# Minibinder mutations against an Acidimicrobiales carrier protein

The target was the biotin/lipoyl-binding carrier protein of an Acidimicrobiales bacterium.

Target sequence: MRQQAAIQSPQRAGGSSSAHSRGGAAAARLALRRPFAPGPSRRDNVLDVRAELTATVWKVVAEVGTAVAAGDDLLILESMKMEIPVTAPESGTLAEMHVAEGDSVAEGDVLAVVATS

Starting minibinder: PPSNLSPADRREYERLLRELERLRRQAGGSEEIERLFPQVRQNLEIGRKYGKPPGQARELVEEFRRAVEAQ

The two are predicted to dock like this:
Amino acid sequence: MRQQAAIQSPQRAGGSSSAHSRGGAAAARLALRRPFAPGPSRRDNVLDVRAELTATVWKVVAEVGTAVAAGDDLLILESMKMEIPVTAPESGTLAEMHVAEGDSVAEGDVLAVVATS
Amino acid sequence: PPSNLSPADRREYERLLRELERLRRQAGGSEEIERLFPQVRQNLEIGRKYGKPPGQARELVEEFRRAVEAQ
């Protein structure tokens, strides 16, 4: 049975009030379970590297598009006169660098993105 | 992925992580130290997990000690 006919567009404002106004709103309640400090976050083959403190970007070490090994420095933050390396949490390719030298960052900000395999 | 740390380096990372916690407590709840601590700890944890020699970690803990003492 073929049903795909070229139907001319309906007209009249649809008095169609059969809206099923429930939704997936219940799923939103699960987001309240964030039990720990910000850190790298993971999505399918992509790992966000986040700041865990307010700091200034002192130096950007890694270059976008290059391979990084786990533990390699990506950039260095400065806070309270400490220079704190921010390191790759896993091996991969540095896909994005969201900050530049001299930028201020806040806790939770994405600093870089590592594409993992 | 498994760590390739020697037993001595693994013990050194464990010592450094304990020292970091001790220094955090010595700071008595300083807001600035509490903000700094998670980033320093994360650096150490990643280094340990992936077998980085602990020299940088030692330097970082020493810098953290100085920051605590400046409070």

All structures and outcomes below were computed predictions, not laboratory measurements.

## Round 1

For E32Y, R35A and N43F, the verdict was much weaker predicted binding, and the starting design remained the current lead. In binder helix 2, Glu32 had rested against target Met80, Arg35 had grazed target Glu52 and Leu53, and Asn43 had hydrogen-bonded to the backbone of target Pro85. The variant could not be placed reliably. Phenylalanine's inability to reproduce that hydrogen bond was one possible cause.

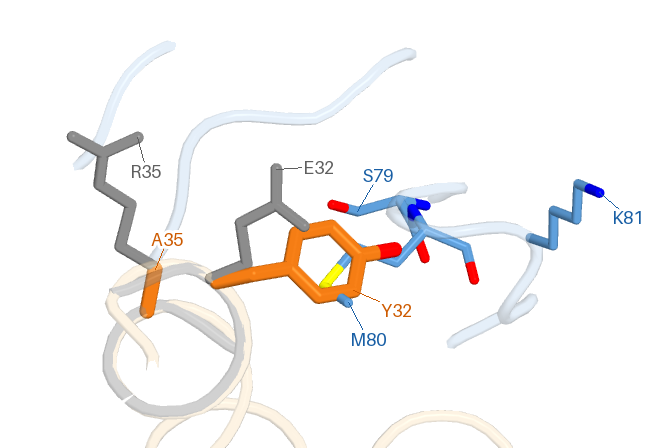
E32Y and R35A overlaid on the earlier pose near target Ser79, Met80 and Lys81, with old side chains gray, new ones orange and target residues blue. These views use one predicted model apiece and draw its polar contacts as dashes; the text follows the consensus of the predictions, so the two can differ.

## Round 2

Against the current lead, I46V with Q56S lost heavily on predicted affinity. Binder Ile46 had lain against target Pro89, while Gln56, in helix 3, had brushed target Asp73 and Pro85. Shortening both side chains may have put that surface out of reach, but no dependable complex emerged to confirm this.

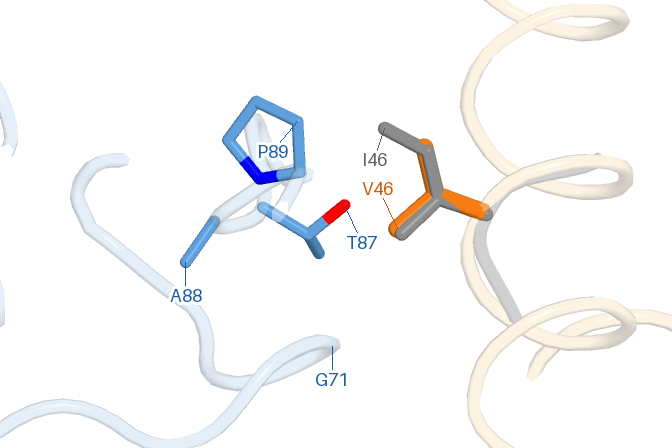
I46V superimposed on the earlier pose, with target Gly71, Thr87, Ala88 and Pro89.

## Round 3

The L36V and L60M variant was expected to bind less tightly than the current lead. Binder Leu36 had contacted target Leu53, Ser79, Met80 and Met82; the shorter valine kept Leu53 and Met80 and added Ile84. Binder Met60 retained target Pro85 but exchanged Met82 for Ile84. Elsewhere, binder Ile33 reached target Met80, while binder Pro38, Val40 and Tyr50 lost some packing. Poorer hydrophobic cover over target Met82 was a plausible reason for the decline.

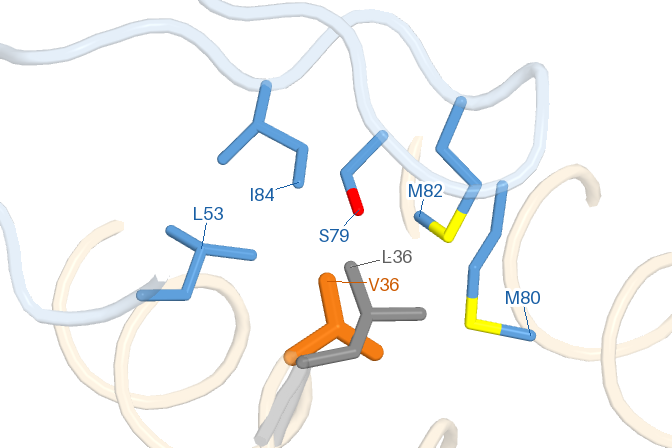
L36V beside target Leu53, Ser79, Met80, Met82 and Ile84.

## Round 4

Q42F with Y50N was judged a severely impaired binder in the prediction. Binder Gln42 had touched target Pro40 and hydrogen-bonded to target Glu52. Binder Tyr50 had covered target Ala70, Pro89 and Glu90 and bonded to the Pro89 backbone. No trustworthy arrangement was found for the variant, perhaps because phenylalanine lacks glutamine's hydrogen-bond donor and asparagine lacks tyrosine's reach and broad ring.

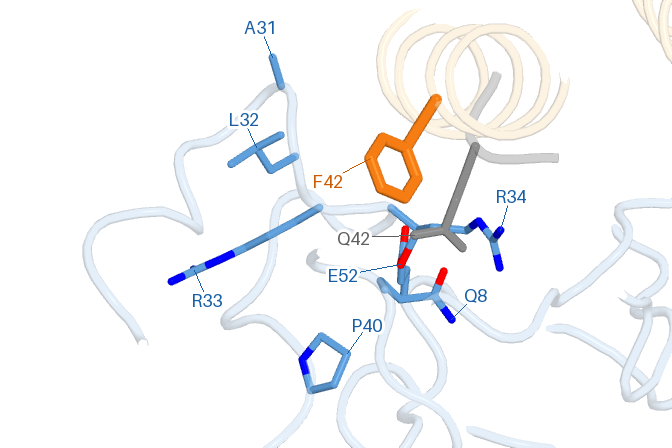
Q42F with surrounding target residues, including Pro40 and Glu52.

## Round 5

Compared with the current lead, R35L, P38S and Q42N lost on computed affinity. All three original binder residues had touched target Glu52, Arg35 only lightly and Gln42 through a hydrogen bond. The binder now sat differently, and none of the replacements held a persistent contact. Removing a positive charge and shortening a donor may have left this stretch of helix 2 poorly matched to the acidic side chain.

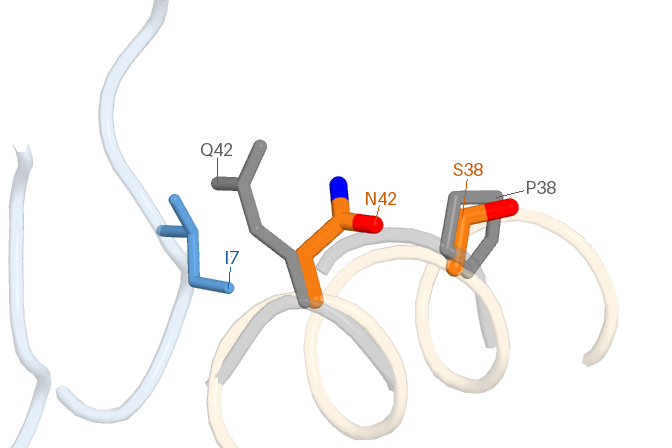
Q42N and P38S near target Ile7, with the old binder overlaid on the new pose.

## Round 6

The I46R, K49R and E63S variant was predicted to bind more tightly and became the current lead. Binder position 46 traded packing against target Pro89 for a salt bridge to target Glu52. Binder Arg49, like the lysine before it, made no lasting contact, and Ser63 still touched target Met82. The new charge pair probably helped offset the accompanying losses: binder Leu36 left target Leu53, binder Pro38 left target Glu52, and binder Gln39 lost its bond to that glutamate's backbone.

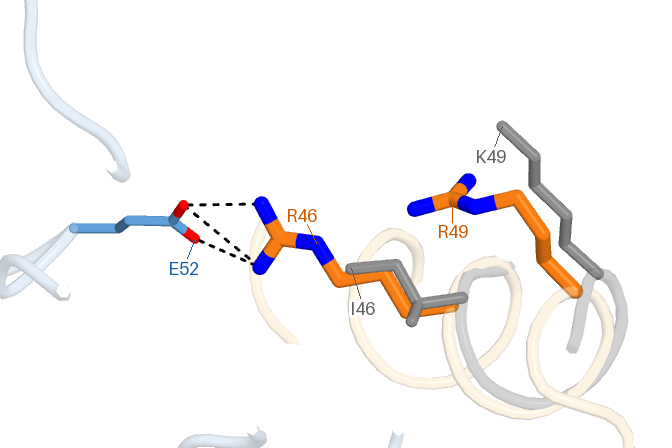
I46R and K49R with target Glu52, the old binder superimposed on the new pose.

## Round 7

The computed verdict on E31A, E32R and K52E was a greatly impaired binder, and the mutations were dropped. Binder Glu31 had no regular partner and Glu32 had touched target Met80. Binder Lys52, in a loop, had bonded to the backbone of target Gly71 and formed a salt bridge with target Asp73. The variant had no reliable placement, but a glutamate facing that aspartate would be expected to repel it.

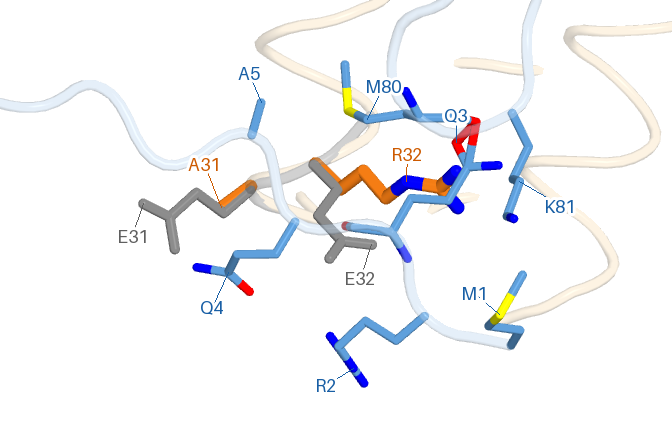
E32R and E31A on the earlier pose, near target Met80, Lys81 and the target's N-terminal residues.

## Round 8

Against the current lead, R25A with E62R won on predicted affinity and was carried forward. Neither binder position, in helices 1 and 3 respectively, contacted the target consistently before or after. Binder Asn43 regained the hydrogen bond to the backbone of target Pro85 seen in the starting design. Any benefit was presumably indirect, since contacts at the mutated sites did not explain it.

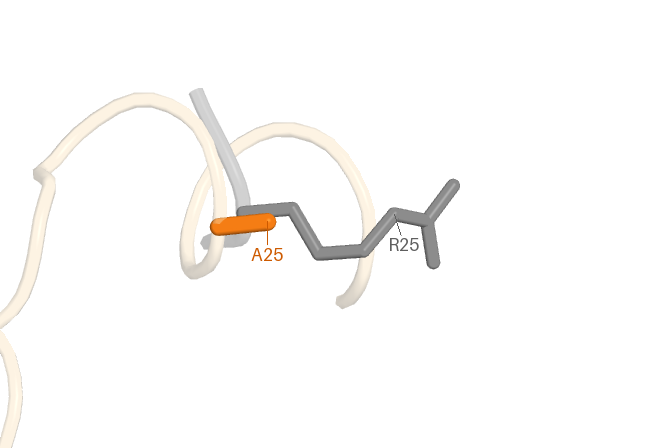
R25A, with no target residue near enough to be drawn.

## Round 9

The E32L and R49L variant was expected to bind less tightly than the current lead. Binder Leu32 lay against target Met80 as glutamate had, and binder position 49 remained unengaged, while binder Lys52 lost its packing against target Gly71. Placing a hydrophobic residue beside methionine thus brought no evident reward in this pair, although the small contact change hardly explained the result.

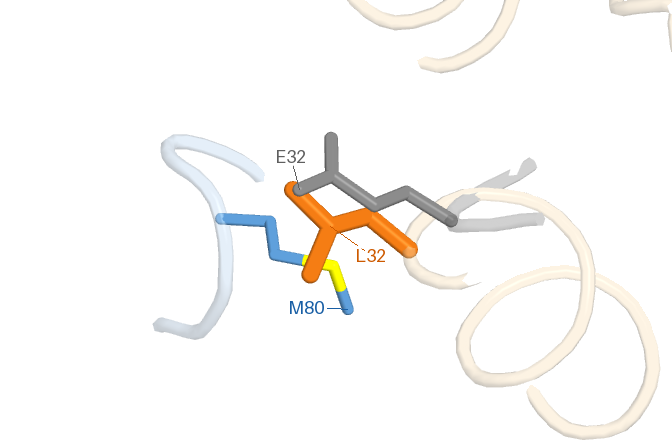
E32L beside target Met80.

## Round 10

For Q39E, V40A and Y50H, the verdict was a large fall in modelled binding. Binder Gln39 had contacted target Glu52 and Leu53, binder Val40 target Met82, and binder Tyr50 target Ala70, Gly71 and Pro89. No convincing complex was obtained. An acid next to target Glu52 and smaller side chains at the other two positions could each have contributed.

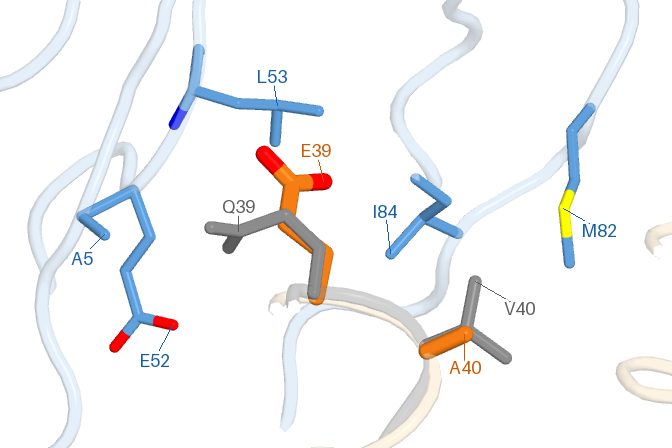
Q39E and V40A overlaid on the earlier pose, near target Glu52, Leu53, Met82 and Ile84.

## Round 11

Relative to the current lead, R46S with F64W lost badly on predicted affinity. Binder Ser46 gave up the salt bridge to target Glu52 and found no other stable partner, whereas binder Trp64 kept phenylalanine's contact with target Met82. The binder shifted, its Lys52 losing packing against target Gly71 and its Gln56 leaving target Asp73 and Pro85. Either the missing charge or the bulkier ring might have caused the displacement.

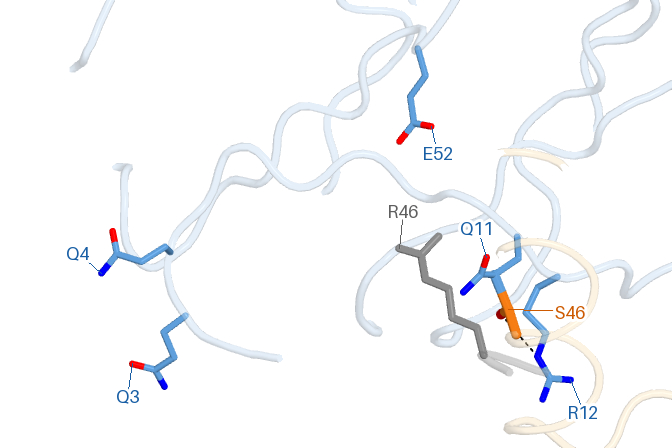
R46S with target Gln3, Gln4, Gln11, Arg12 and Glu52.

## Round 12

The R46T, Y50L and Q56G variant was predicted to bind far less tightly than the current lead. Binder Thr46 lost the bridge to target Glu52 and only grazed target Gly71, while binder Leu50 kept target Ala70 alone. Glycine at binder position 56 removed a hydrogen bond to target Asp73 and packing against target Pro85. In the shifted complex, binder Leu36 gained target Ile84, but binder Lys52 and Leu60 lost target Asp73 and Pro85, respectively. The smaller side chains seemed unable to span this part of the interface.

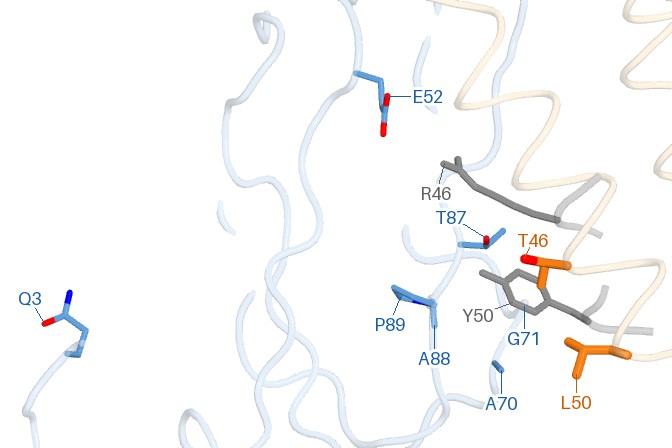
Y50L and R46T near target Glu52, Ala70, Gly71, Thr87 and Pro89.

## Round 13

E32N with L60K was computed to be a strongly impaired binder. Binder Glu32 had rested on target Met80 and binder Leu60 on target Pro85, and the variant could not be positioned with confidence. Burying a charged lysine against the nonpolar proline ring may have been costly, although its effect could not be separated from that of the asparagine.

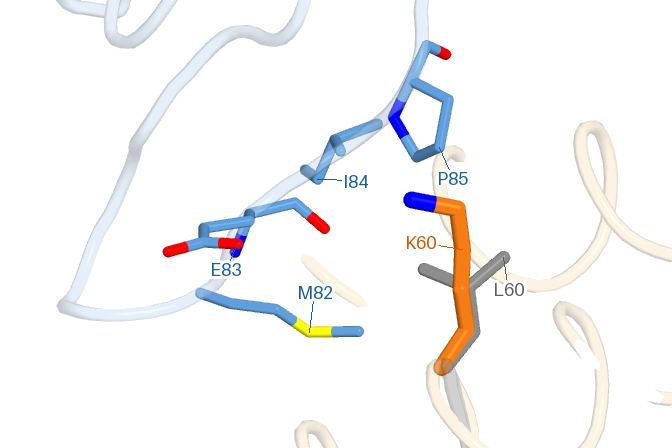
L60K superimposed on the earlier pose, with target Met82, Glu83, Ile84 and Pro85.

## Round 14

Against the current lead, E32Q with K52E lost by a wide margin on modelled affinity. Binder Gln32 preserved the contact with target Met80. The glutamate replacing binder Lys52, however, lost the salt bridge to target Asp73 and the backbone bond to target Gly71, which it now only skimmed. As the binder moved, its Arg46 left target Glu52 and its Gln56 left target Asp73 and Pro85, though its Asn43 gained packing on that proline. Charge reversal in the loop appeared the likelier cause.

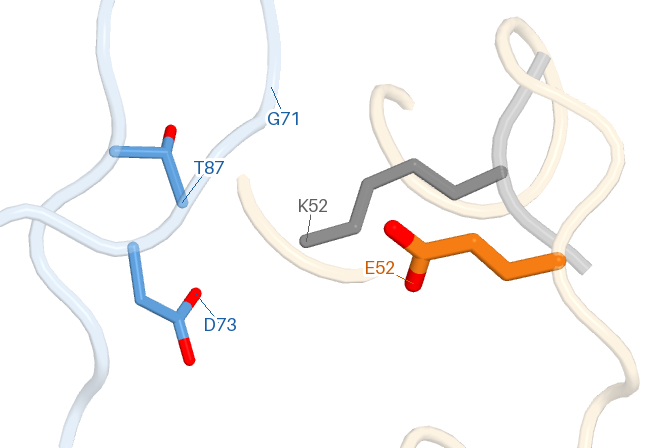
K52E beside target Gly71, Asp73 and Thr87.

## Round 15

The K52E, Q56M and F64V variant was expected to bind much more weakly than the current lead. It removed both the Lys52 salt bridge and the Gln56 hydrogen bond from the binder to target Asp73, and shrank the binder's Phe64, which had lain against target Met82. No credible binding mode remained. The result was consistent with that aspartate favoring positive or hydrogen-donating neighbors.

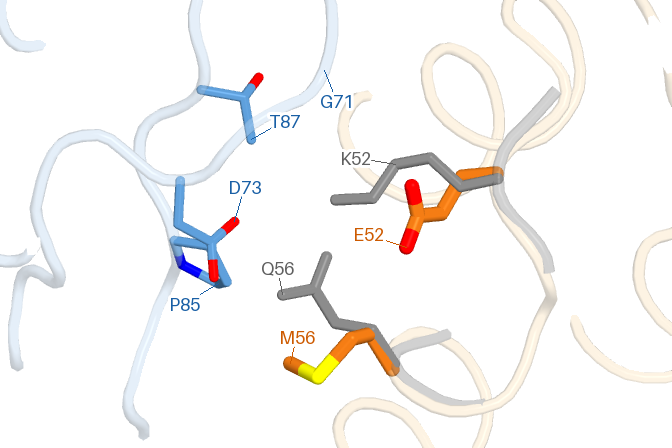
Q56M and K52E on the earlier pose, with target Gly71, Asp73, Pro85 and Thr87.

## Round 16

The predicted verdict on Q42K with E45R was an improved binder, which became the current lead. Binder Gln42 had by now only brushed target Glu52, whereas Lys42 packed against it and formed a salt bridge. Binder position 45 still had no regular partner. The complex shifted, and binder Arg46 exchanged target Glu52 for a hydrogen bond to target Thr87, while binder Tyr50 bonded to the backbone of target Pro89. Binder Lys52 traded its bonds with target Gly71 and Asp73 for a bridge to target Asp72. The new lysine may have freed the arginine to bond elsewhere, and both mutations made the binder more positive near an acidic surface.

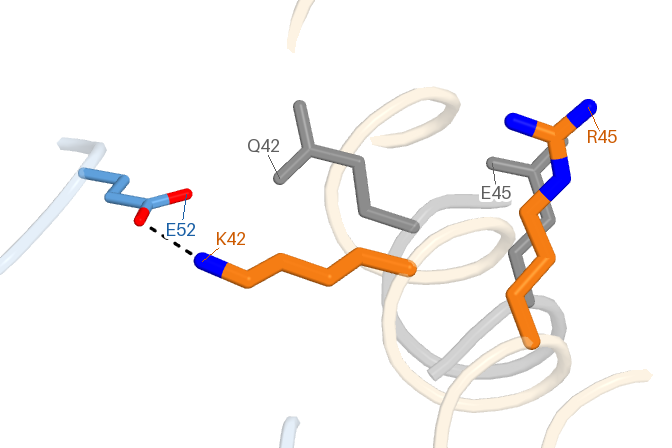
Q42K and E45R with target Glu52.

## Round 17

Against the current lead, R35K, P38N and A67V won on predicted affinity and were retained. None of these binder positions had been in sustained contact. Now Lys35 formed a salt bridge with target Glu107 and Val67, in helix 3, reached target Met80 and Met82, while Asn38 stayed unengaged. With another shift, binder Ile33, Leu36 and Gln39 gained packing against target Met80, Ile84 and Glu52, respectively. Both the added charge pair and the wider hydrophobic cover plausibly contributed.

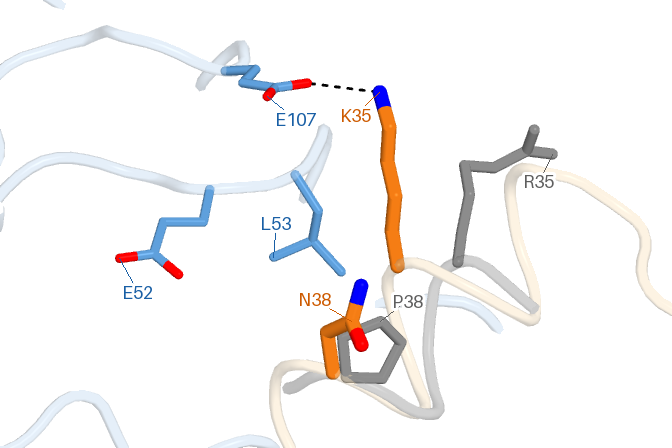
R35K and P38N near target Glu52, Leu53 and Glu107.

## The final design and what the target favored

The lead from round 17 was the best overall, with far stronger predicted binding than the start and a confidently modelled interface. It carried R25A, R35K, P38N, Q42K, E45R, I46R, K49R, E62R, E63S and A67V.

Final sequence: PPSNLSPADRREYERLLRELERLRAQAGGSEEIEKLFNQVRKNLRRGRRYGKPPGQARELVRSFRRVVEAQ

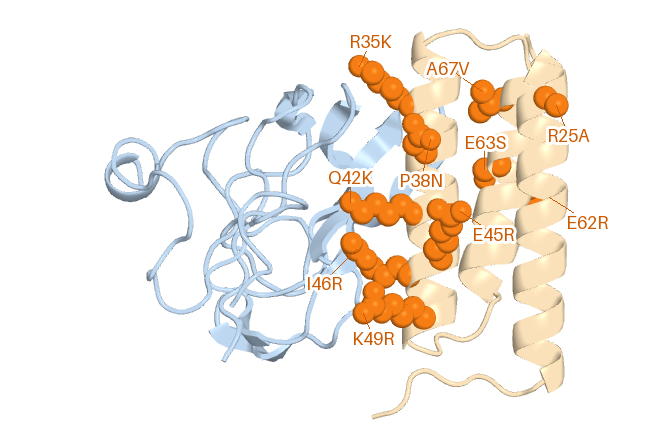
The whole final complex, with the target pale blue, the binder pale orange and side chains that differ from the start as orange spheres.

The predictions favored nonpolar cover over target Met80, Met82, Ile84 and Pro85, supplied by binder Ile33, Leu36, Val40, Leu60, Phe64 and Val67. Around this patch they favored long, positive side chains, with binder Lys35, Lys42 and Lys52 pairing with target Glu107, Glu52 and Asp72, respectively, and binder Arg46 bonding to target Thr87. Amides added hydrogen bonds from binder Gln39, Asn43 and Gln56 to target Glu52, the Pro85 backbone and Asp73, and the aromatic binder Tyr50 rested on target Ala70.

On the binder, the predictions disfavored an acid at position 52, short side chains at 46, a charge at 60, and every tested replacement of Glu32, Tyr50, Gln56 or Phe64. Because mutations always came in groups, these positional preferences remained inferences. Together they pointed to keeping the target's methionines covered while offering its acidic residues positive or hydrogen-donating partners.